Nanobody variants against an ArsR family transcriptional regulator

The target is a DNA-binding transcriptional regulator of the ArsR family.

Target sequence: MTEQTGLDHTLLALADPTRRAILTRLARGPARVTDLAAPFDISLNSVSKHIRILERARLVHRRRSGREHILTLDAAPLDEAAEWIDRQRSFWTGRLDALEAALRAEDRAHAERGESHG

Starting nanobody, numbered sequentially along the chain: EVKLVESGGGLVQPGGSLRLSCAASGFTFSERSIAWYRQTPGKQRDLVADIIPTGMIFYGDSVKGRFTISRDNTKNTVYLQMNSLKPEDTAVYYCTALYVTLRNGNNPEESWGQGTQVTVSS

Co-folded model of the target and the binder:
């Protein structure tokens, strides 16, 4: 998960709405490159660049079937990125729990005081 | 909990039109991909159309230009307008809902409706 190059490629790949739409479509199953390109108002060359970025991140795999290129989703890099994010969130949760405990120890703590301000 | 109900199927002549509806409840409609699949006896289900949360639409090759999927978030309903129907379009049509989470990268089990029969026959 913490492979520096792999995580960077995954995060860069996810930082684009077109690439996220492609991944969302592939979550239902394999698709031809031409099918994925059809709904976008951009050139086939631009769609191909997006696909190469996804392939570099190992989020998408390609196989040939005659003249067709079939793309499939590989969720493993997504799982790795999610684990990294979860670790960052766990750090903050620990700080909030410690604050809550300190407030209760002071016999003044309302569990929601610091964090209920909206 | 998640509930999908298809309607609008029926018998039509070749060249005719039908409009299918899929009413959804039990989830945040705007956060899901909603799709229509169809199945003929003895075959696997084929993707007909998929509308993802951003509104982008993907069609199967055999229905491009003839079918149109649309979504009404205020009514939690997805529609499939089917024009220029052919005997090959005869199938049970299913509505499905799917979302992707970052947590496991796995797709949650798709929620499926009961299906609605479309028959295109002279």
């Amino acid at each position: 998960m913490t492979e520096q190059t792999g995580l960077d490629h995954t995060l860069l790949a996810l930082a684009d709405p077109t690439r996220r739409a492609i991944l969302t479509r592939l979550a239902r199953g394999p698709a031809r490159v031409t099918d994925l390109a059809a709904p976008f108002d951009i050139s086939l060359n631009s769609v191909s660049k997006h696909i190469r970025i996804l392939e570099r991140a190992r989020l998408v795999h390609r196989r040939r079937s005659g003249r067709e290129h079939i793309l499939t989703l590989d969720a493993a890099p997504l799982d790795e990125a999610a684990e990294w994010i979860d670790r960052q969130r766990s750090f903050w949760t620990g700080r909030l729990d410690a604050l809550e405990a300190a407030l209760r120890a002071e016999d003044r703590a309302h569990a929601e005081r610091g964090e209920s301000h909206g | 909990e998640v509930k999908l109900v298809e309607s609008g199927g029926g018998l039509v002549q070749p060249g005719g039109s039908l409009r299918l509806s899929c009413a959804a409840s039990g989830f945040t409609f705007s956060e899901r991909s909603i799709a229509w699949y169809r199945q003929t006896p003895g075959k696997q289900r084929d993707l007909v159309a998929d509308i993802i949360p951003t509104g982008m639409i993907f069609y199967g090759d055999s229905v491009k230009g003839r079918f149109t999927i649309s979504r009404d978030n205020t009514k939690n309903t997805v529609y499939l307008q089917m024009n220029s129907l052919k005997p090959e379009d005869t199938a049970v049509y299913y509505c499905t809902a799917l979302y992707v989470t970052l947590r496991n990268g796995n797709n949650p089990e798709e929620s499926w409706g009961q299906g609605t029969q479309v028959t295109v026959s002279s």

Every structure and outcome here reflects a computed view of the interface, and none is a lab measurement.

1. The G105F change is predicted to help binding a great deal. Gly105, in CDR3, has no steady contact with the target, whereas the new ring settles against target Leu23, Ala27, Leu73 and Leu78. Covering that hydrophobic patch is the likely source of the gain. Nearby, binder Val100 picks up target Ala27, binder Leu102 reaches Ala82, and binder Arg103 forms a salt bridge with Asp86, although binder Glu110 loses its bridge to Arg28. This variant becomes the running best.

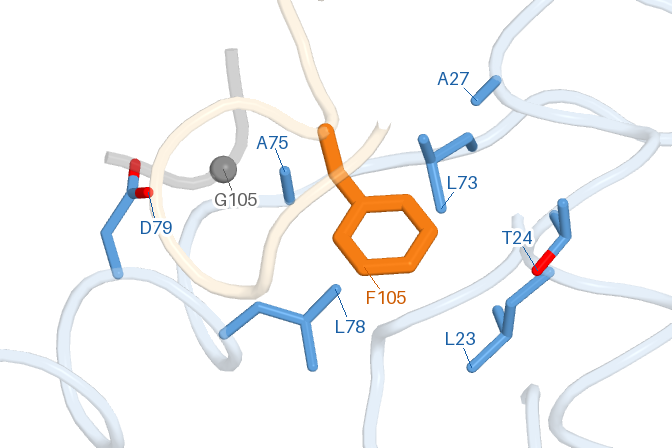
G105F beside target Leu23, Ala27, Leu73 and Leu78, with the old residue in gray, the new one in orange and the target's residues in blue. These views use one predicted model apiece and draw its polar contacts as dashes; the text goes by what most predictions agree on, which may be fewer bonds.

2. Against the target, the Y59R+N106G variant is predicted to perform better than the running best. Position 59 in CDR2 makes no consistent contact as either tyrosine or arginine. In CDR3, Asn106 rests on target Ala75 and hydrogen bonds to its backbone, while glycine only grazes it. These contacts don't explain the improvement, and neither substitution can be credited alone. Both carry forward.

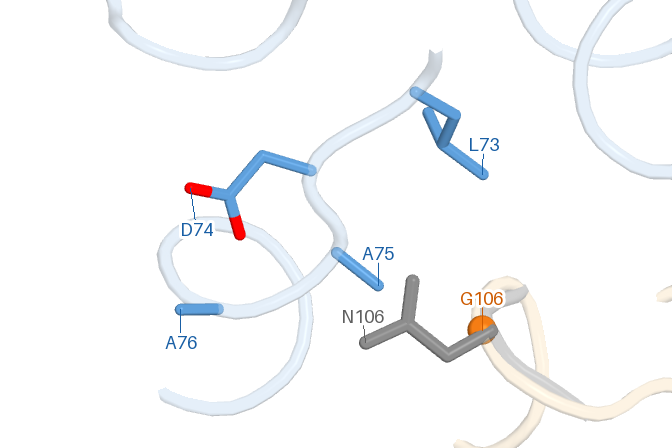
N106G shown with target Leu73, Asp74, Ala75 and Ala76.

3. Relative to the running best, A35Y is expected to bind far worse. The small Ala35 side chain in CDR1 sits against target Arg28. With tyrosine there, the nanobody cannot be placed reliably on the target, so there are no new contacts to read. My inference is that the ring is too bulky for the space around the arginine. Ala35 stays.

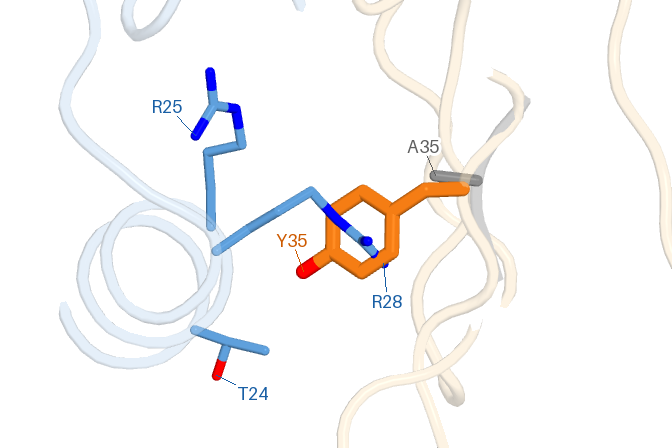
A35Y laid onto the earlier design's pose, near target Thr24, Arg25 and Arg28.

4. For L98F, predicted binding to the target is lower. Leu98 in CDR3 touches both target Ala27 and Arg28, and phenylalanine keeps only Arg28. Binder Thr96 gains a hydrogen bond to that arginine, but binder Ala35 loses its contact with it. The larger, flatter side chain may disturb the fit around Arg28, and leucine is retained.

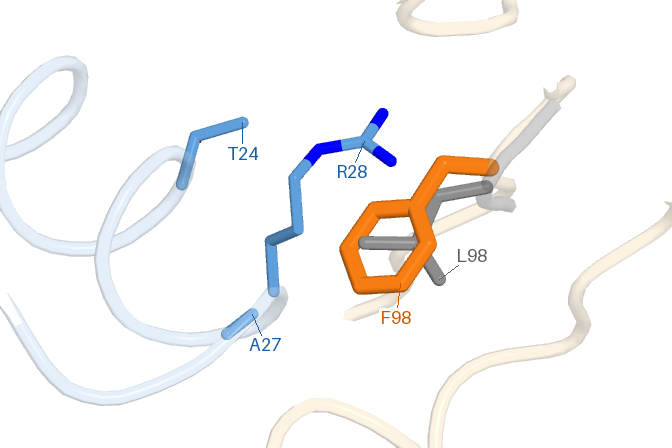
L98F next to target Thr24, Ala27 and Arg28.

5. Here's my read on F58V: a large loss in predicted affinity. Phe58 in CDR2 spans target Ala21, Arg25, Leu36, Pro39 and Phe40, of which valine reaches only Arg25. Binder Met56 adds a contact with target Leu36, and binder Glu110 regains its salt bridge to Arg28, but these do not compensate. Valine is hydrophobic too, so the missing ingredient is probably the ring's reach across this mostly nonpolar surface. The running best stands.

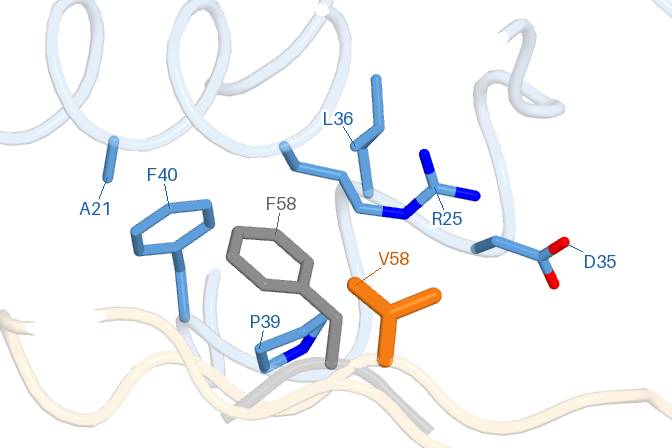
F58V among target Ala21, Arg25, Leu36, Pro39 and Phe40.

6. As for F58N, the nanobody ends up binding far worse in the prediction. The same ring now gives way to a short polar amide, and the modelled complex is too uncertain to assign contacts. Asparagine presumably shares valine's lack of reach, with the added cost of shedding water to face target Leu36, Pro39 and Phe40. Phe58 is kept.

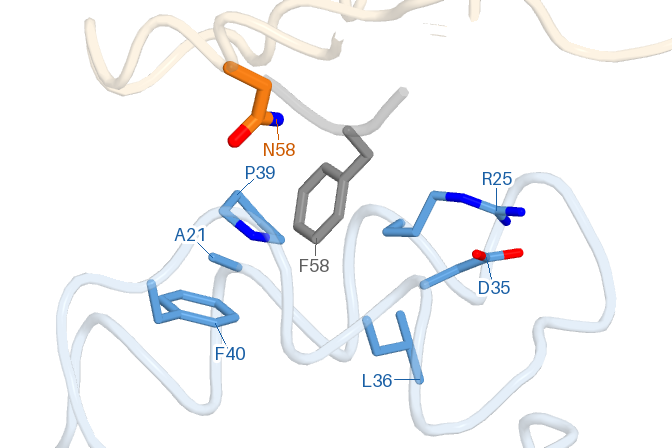
F58N overlaid on the earlier design's pose, with target Arg25, Leu36, Pro39 and Phe40.

7. The F105D+G106F change is predicted to hurt binding badly, and it yields no dependable binding geometry. In CDR3, aspartate puts a charge where Phe105 covers target Leu23, Ala27, Leu73 and Leu78, while phenylalanine adds bulk where Gly106 only brushes target Ala75. A carboxylate is a poor partner for leucines, but either substitution could be responsible. Neither is kept.

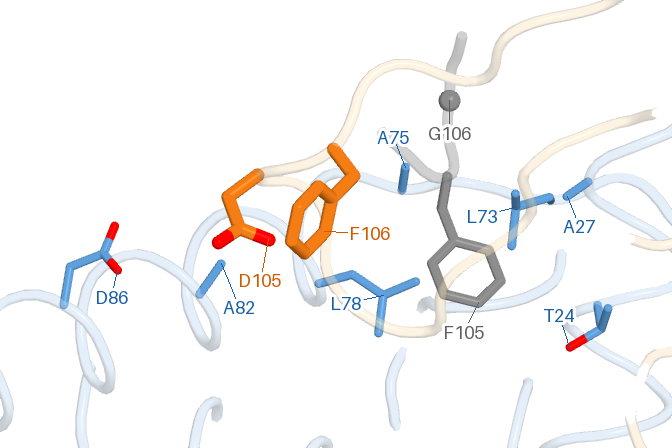
F105D+G106F placed on the earlier design's pose, near target Ala27, Leu73, Ala75 and Leu78.

8. Against the target, the I52S variant is computed to perform far worse than the running best. Ile52 in CDR2 lies against target Ala21 and Thr24, whereas serine holds no lasting contact. Binder Met56 shifts from target Pro39 to Thr18 and Ala21, binder Leu47 meets Arg25, and binder Leu98 and Val100 both lose Ala27. Changes this widespread suggest that isoleucine's nonpolar bulk helps seat the whole nanobody on the target helix. Ile52 remains.

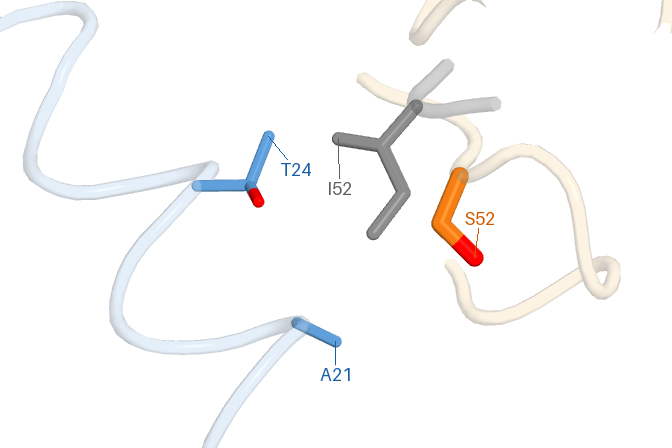
I52S facing target Ala21 and Thr24.

9. Relative to the running best, S33R+I57L is predicted to bind much more weakly. Ser33 in CDR1 makes a backbone hydrogen bond to target Arg28, and Ile57 in CDR2 only skims target Pro39. The variant has no trustworthy placement to compare with that. A long, positive side chain beside Arg28 could crowd and repel it, though the leucine's share of the loss is unknown. The pair is dropped.

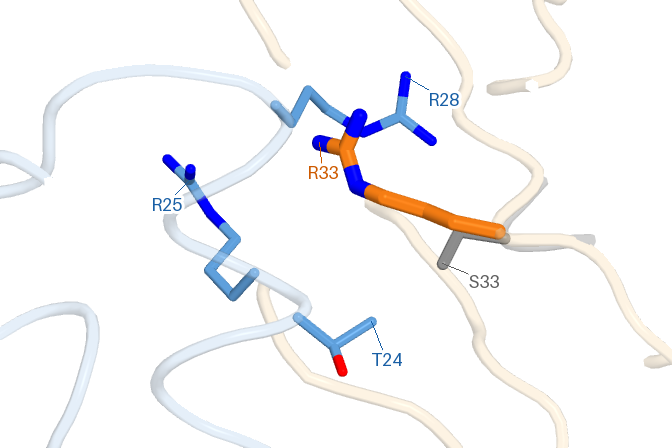
S33R laid onto the earlier design's pose, beside target Thr24, Arg25 and Arg28.

10. For F105W+G106T, modelled binding to the target is lower. In CDR3, tryptophan keeps all of Phe105's partners and adds target Thr24, while threonine presses on target Ala75, which glycine hardly reaches. The contacts alone therefore don't account for the loss. The larger ring may fit less comfortably, or the loop may miss glycine's flexibility. The running best is unchanged.

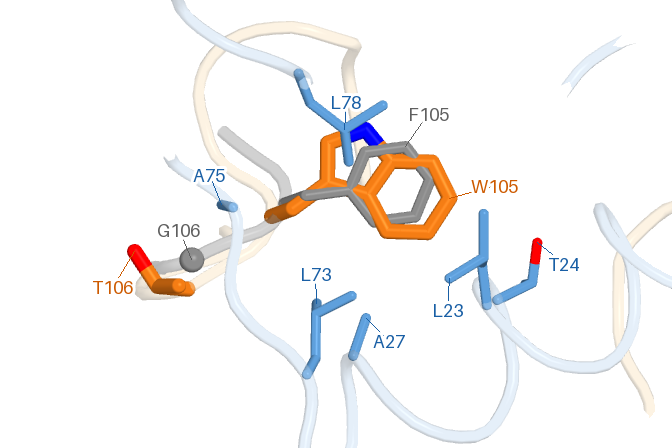
F105W+G106T with target Leu23, Thr24, Ala27, Leu73, Ala75 and Leu78.

11. My read on I57M+F58Y is a loss in expected affinity. In CDR2, methionine makes the same glancing contact with target Pro39 as isoleucine. Tyrosine keeps target Arg25, Leu36 and Pro39 but gives up Ala21 and Phe40. Binder Leu47 and Thr96 gain contacts with target Arg28, while binder Leu98 loses Ala27. The added hydroxyl may displace the ring, but its effect cannot be separated from the methionine's. Neither carries forward.

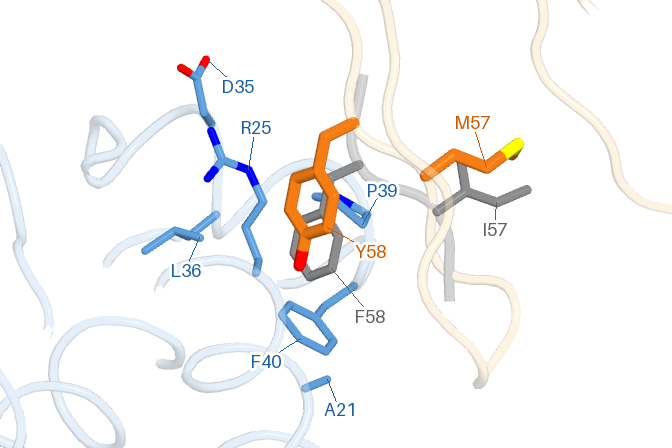
I57M+F58Y near target Ala21, Arg25, Leu36, Pro39 and Phe40.

12. As for L98I+P108G, the nanobody ends up with weaker predicted binding. Both CDR3 residues lean on target Ala27 beforehand, and Leu98 also meets target Arg28. Isoleucine scarcely reaches either one, and glycine has no stable contact. The salt bridge from binder Glu110 to Arg28 returns without rescuing the variant. Lost packing is a plausible cause, perhaps along with a floppier loop. Leu98 and Pro108 stay.

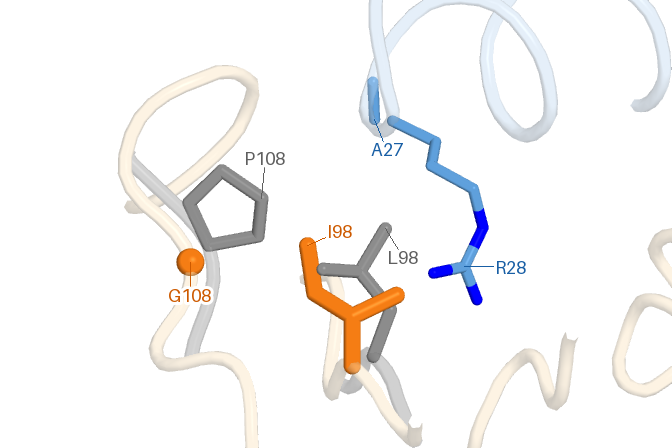
L98I+P108G beside target Ala27 and Arg28.

13. The G106W change sharply hurts computed binding. Tryptophan makes fuller contact with target Ala75 than glycine does, but elsewhere in CDR3, Leu98 comes away from target Ala27. Because this substitution stands alone, it suggests that bulk at 106 strains the loop, which could also contribute in the earlier pairs containing G106F and G106T. Glycine is retained.

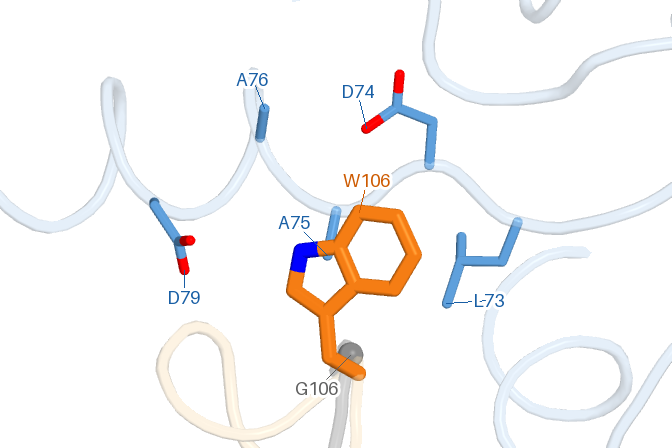
G106W alongside target Leu73, Asp74, Ala75, Ala76 and Asp79.

14. For M56V, predicted binding to the target is higher. Met56 in CDR2 rests on target Pro39 and Phe40, and valine keeps both while adding Ala21. A compact, branched side chain may fit this nonpolar corner more snugly, and it has less flexibility to give up on binding than methionine. M56V joins the running best.

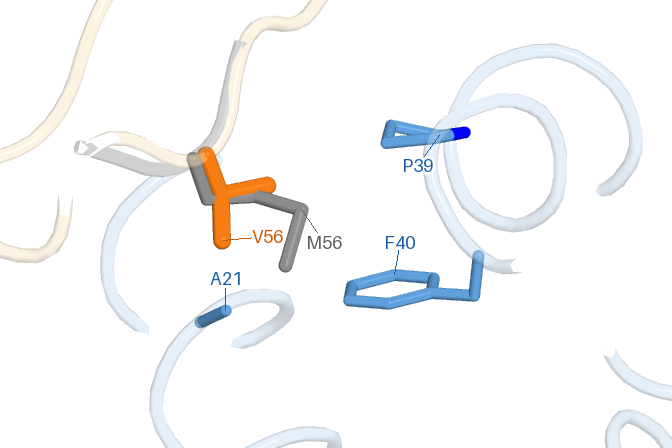
M56V with target Ala21, Pro39 and Phe40.

15. Against the target, the A35W+I52T variant is expected to perform far worse than the running best. No reliable complex emerges. Tryptophan puts a large ring where Ala35 in CDR1 meets target Arg28, and threonine is smaller and more polar than Ile52 in CDR2, which contacts target Ala21 and Thr24. These echo A35Y and I52S, so both may contribute. Neither is adopted.

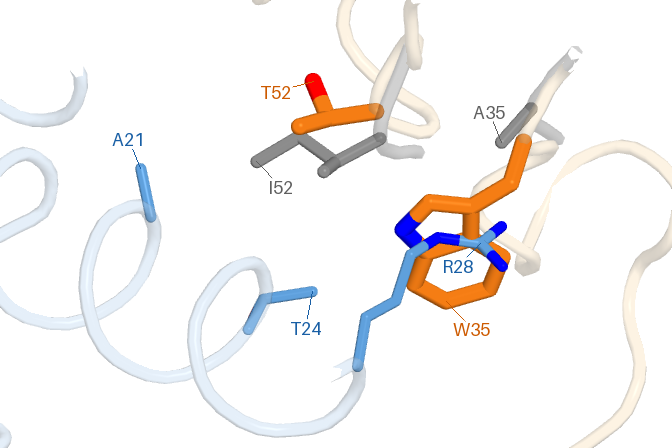
A35W+I52T overlaid on the earlier design's pose, with target Ala21, Thr24 and Arg28.

16. Relative to the running best, F58T+L102M is predicted to bind far worse, and its position on the target is too uncertain to describe. Threonine removes the broad CDR2 ring, while methionine replaces the CDR3 leucine lying on target Leu78 and Ala82. Given F58V and F58N, I suspect position 58, but this pair says little about Met102 by itself. Both substitutions are discarded.

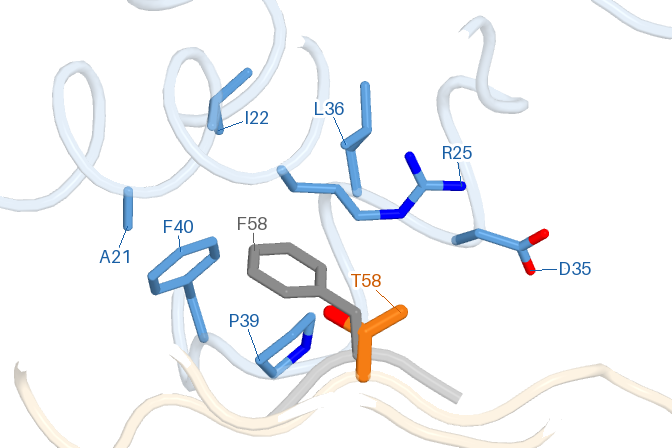
F58T placed on the earlier design's pose, among target Ala21, Arg25, Leu36, Pro39 and Phe40.

The best design overall is the start with M56V+Y59R+G105F+N106G. It is predicted to bind far better than the starting nanobody, and its interface is modelled with confidence.

Final sequence: EVKLVESGGGLVQPGGSLRLSCAASGFTFSERSIAWYRQTPGKQRDLVADIIPTGVIFRGDSVKGRFTISRDNTKNTVYLQMNSLKPEDTAVYYCTALYVTLRNFGNPEESWGQGTQVTVSS

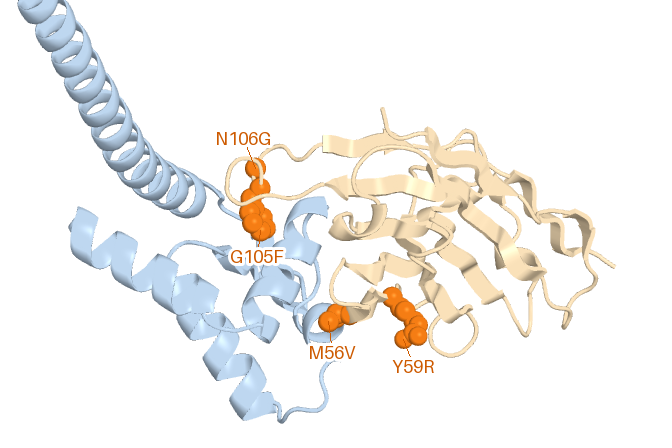
The whole final complex, with the target in pale blue, the binder in pale orange and the side chains that differ from the start as orange spheres.

So what does this target want? The predictions favor well-fitted hydrophobic side chains on two patches. Target Leu23, Ala27, Leu73 and Leu78 suit a phenylalanine at binder position 105, supported by Val100, Leu102 and Pro108 in the same loop. The surface from target Ala21 and Thr24 across to Leu36, Pro39 and Phe40 suits binder Ile52, Val56 and Phe58. Every variant that replaces Ile52 or Phe58 fares worse.

Around target Arg28, the favored arrangement is small binder residues at 33 and 35, leucine at 98, and a salt bridge from binder Asp50. Binder Asp61 and Arg103 add salt bridges to target Arg32 and Asp86, respectively, though no variant tests these charged positions directly.

The predictions argue against large rings at 35 or 106, phenylalanine at 98, and small or polar side chains at 52 and 58. Arginine at 33 and aspartate at 105 also look unfavorable, on the weaker evidence of paired substitutions. An extra hydrogen bond or salt bridge does not make up for lost packing in these variants, so the predictions favor preserving the nonpolar fit first.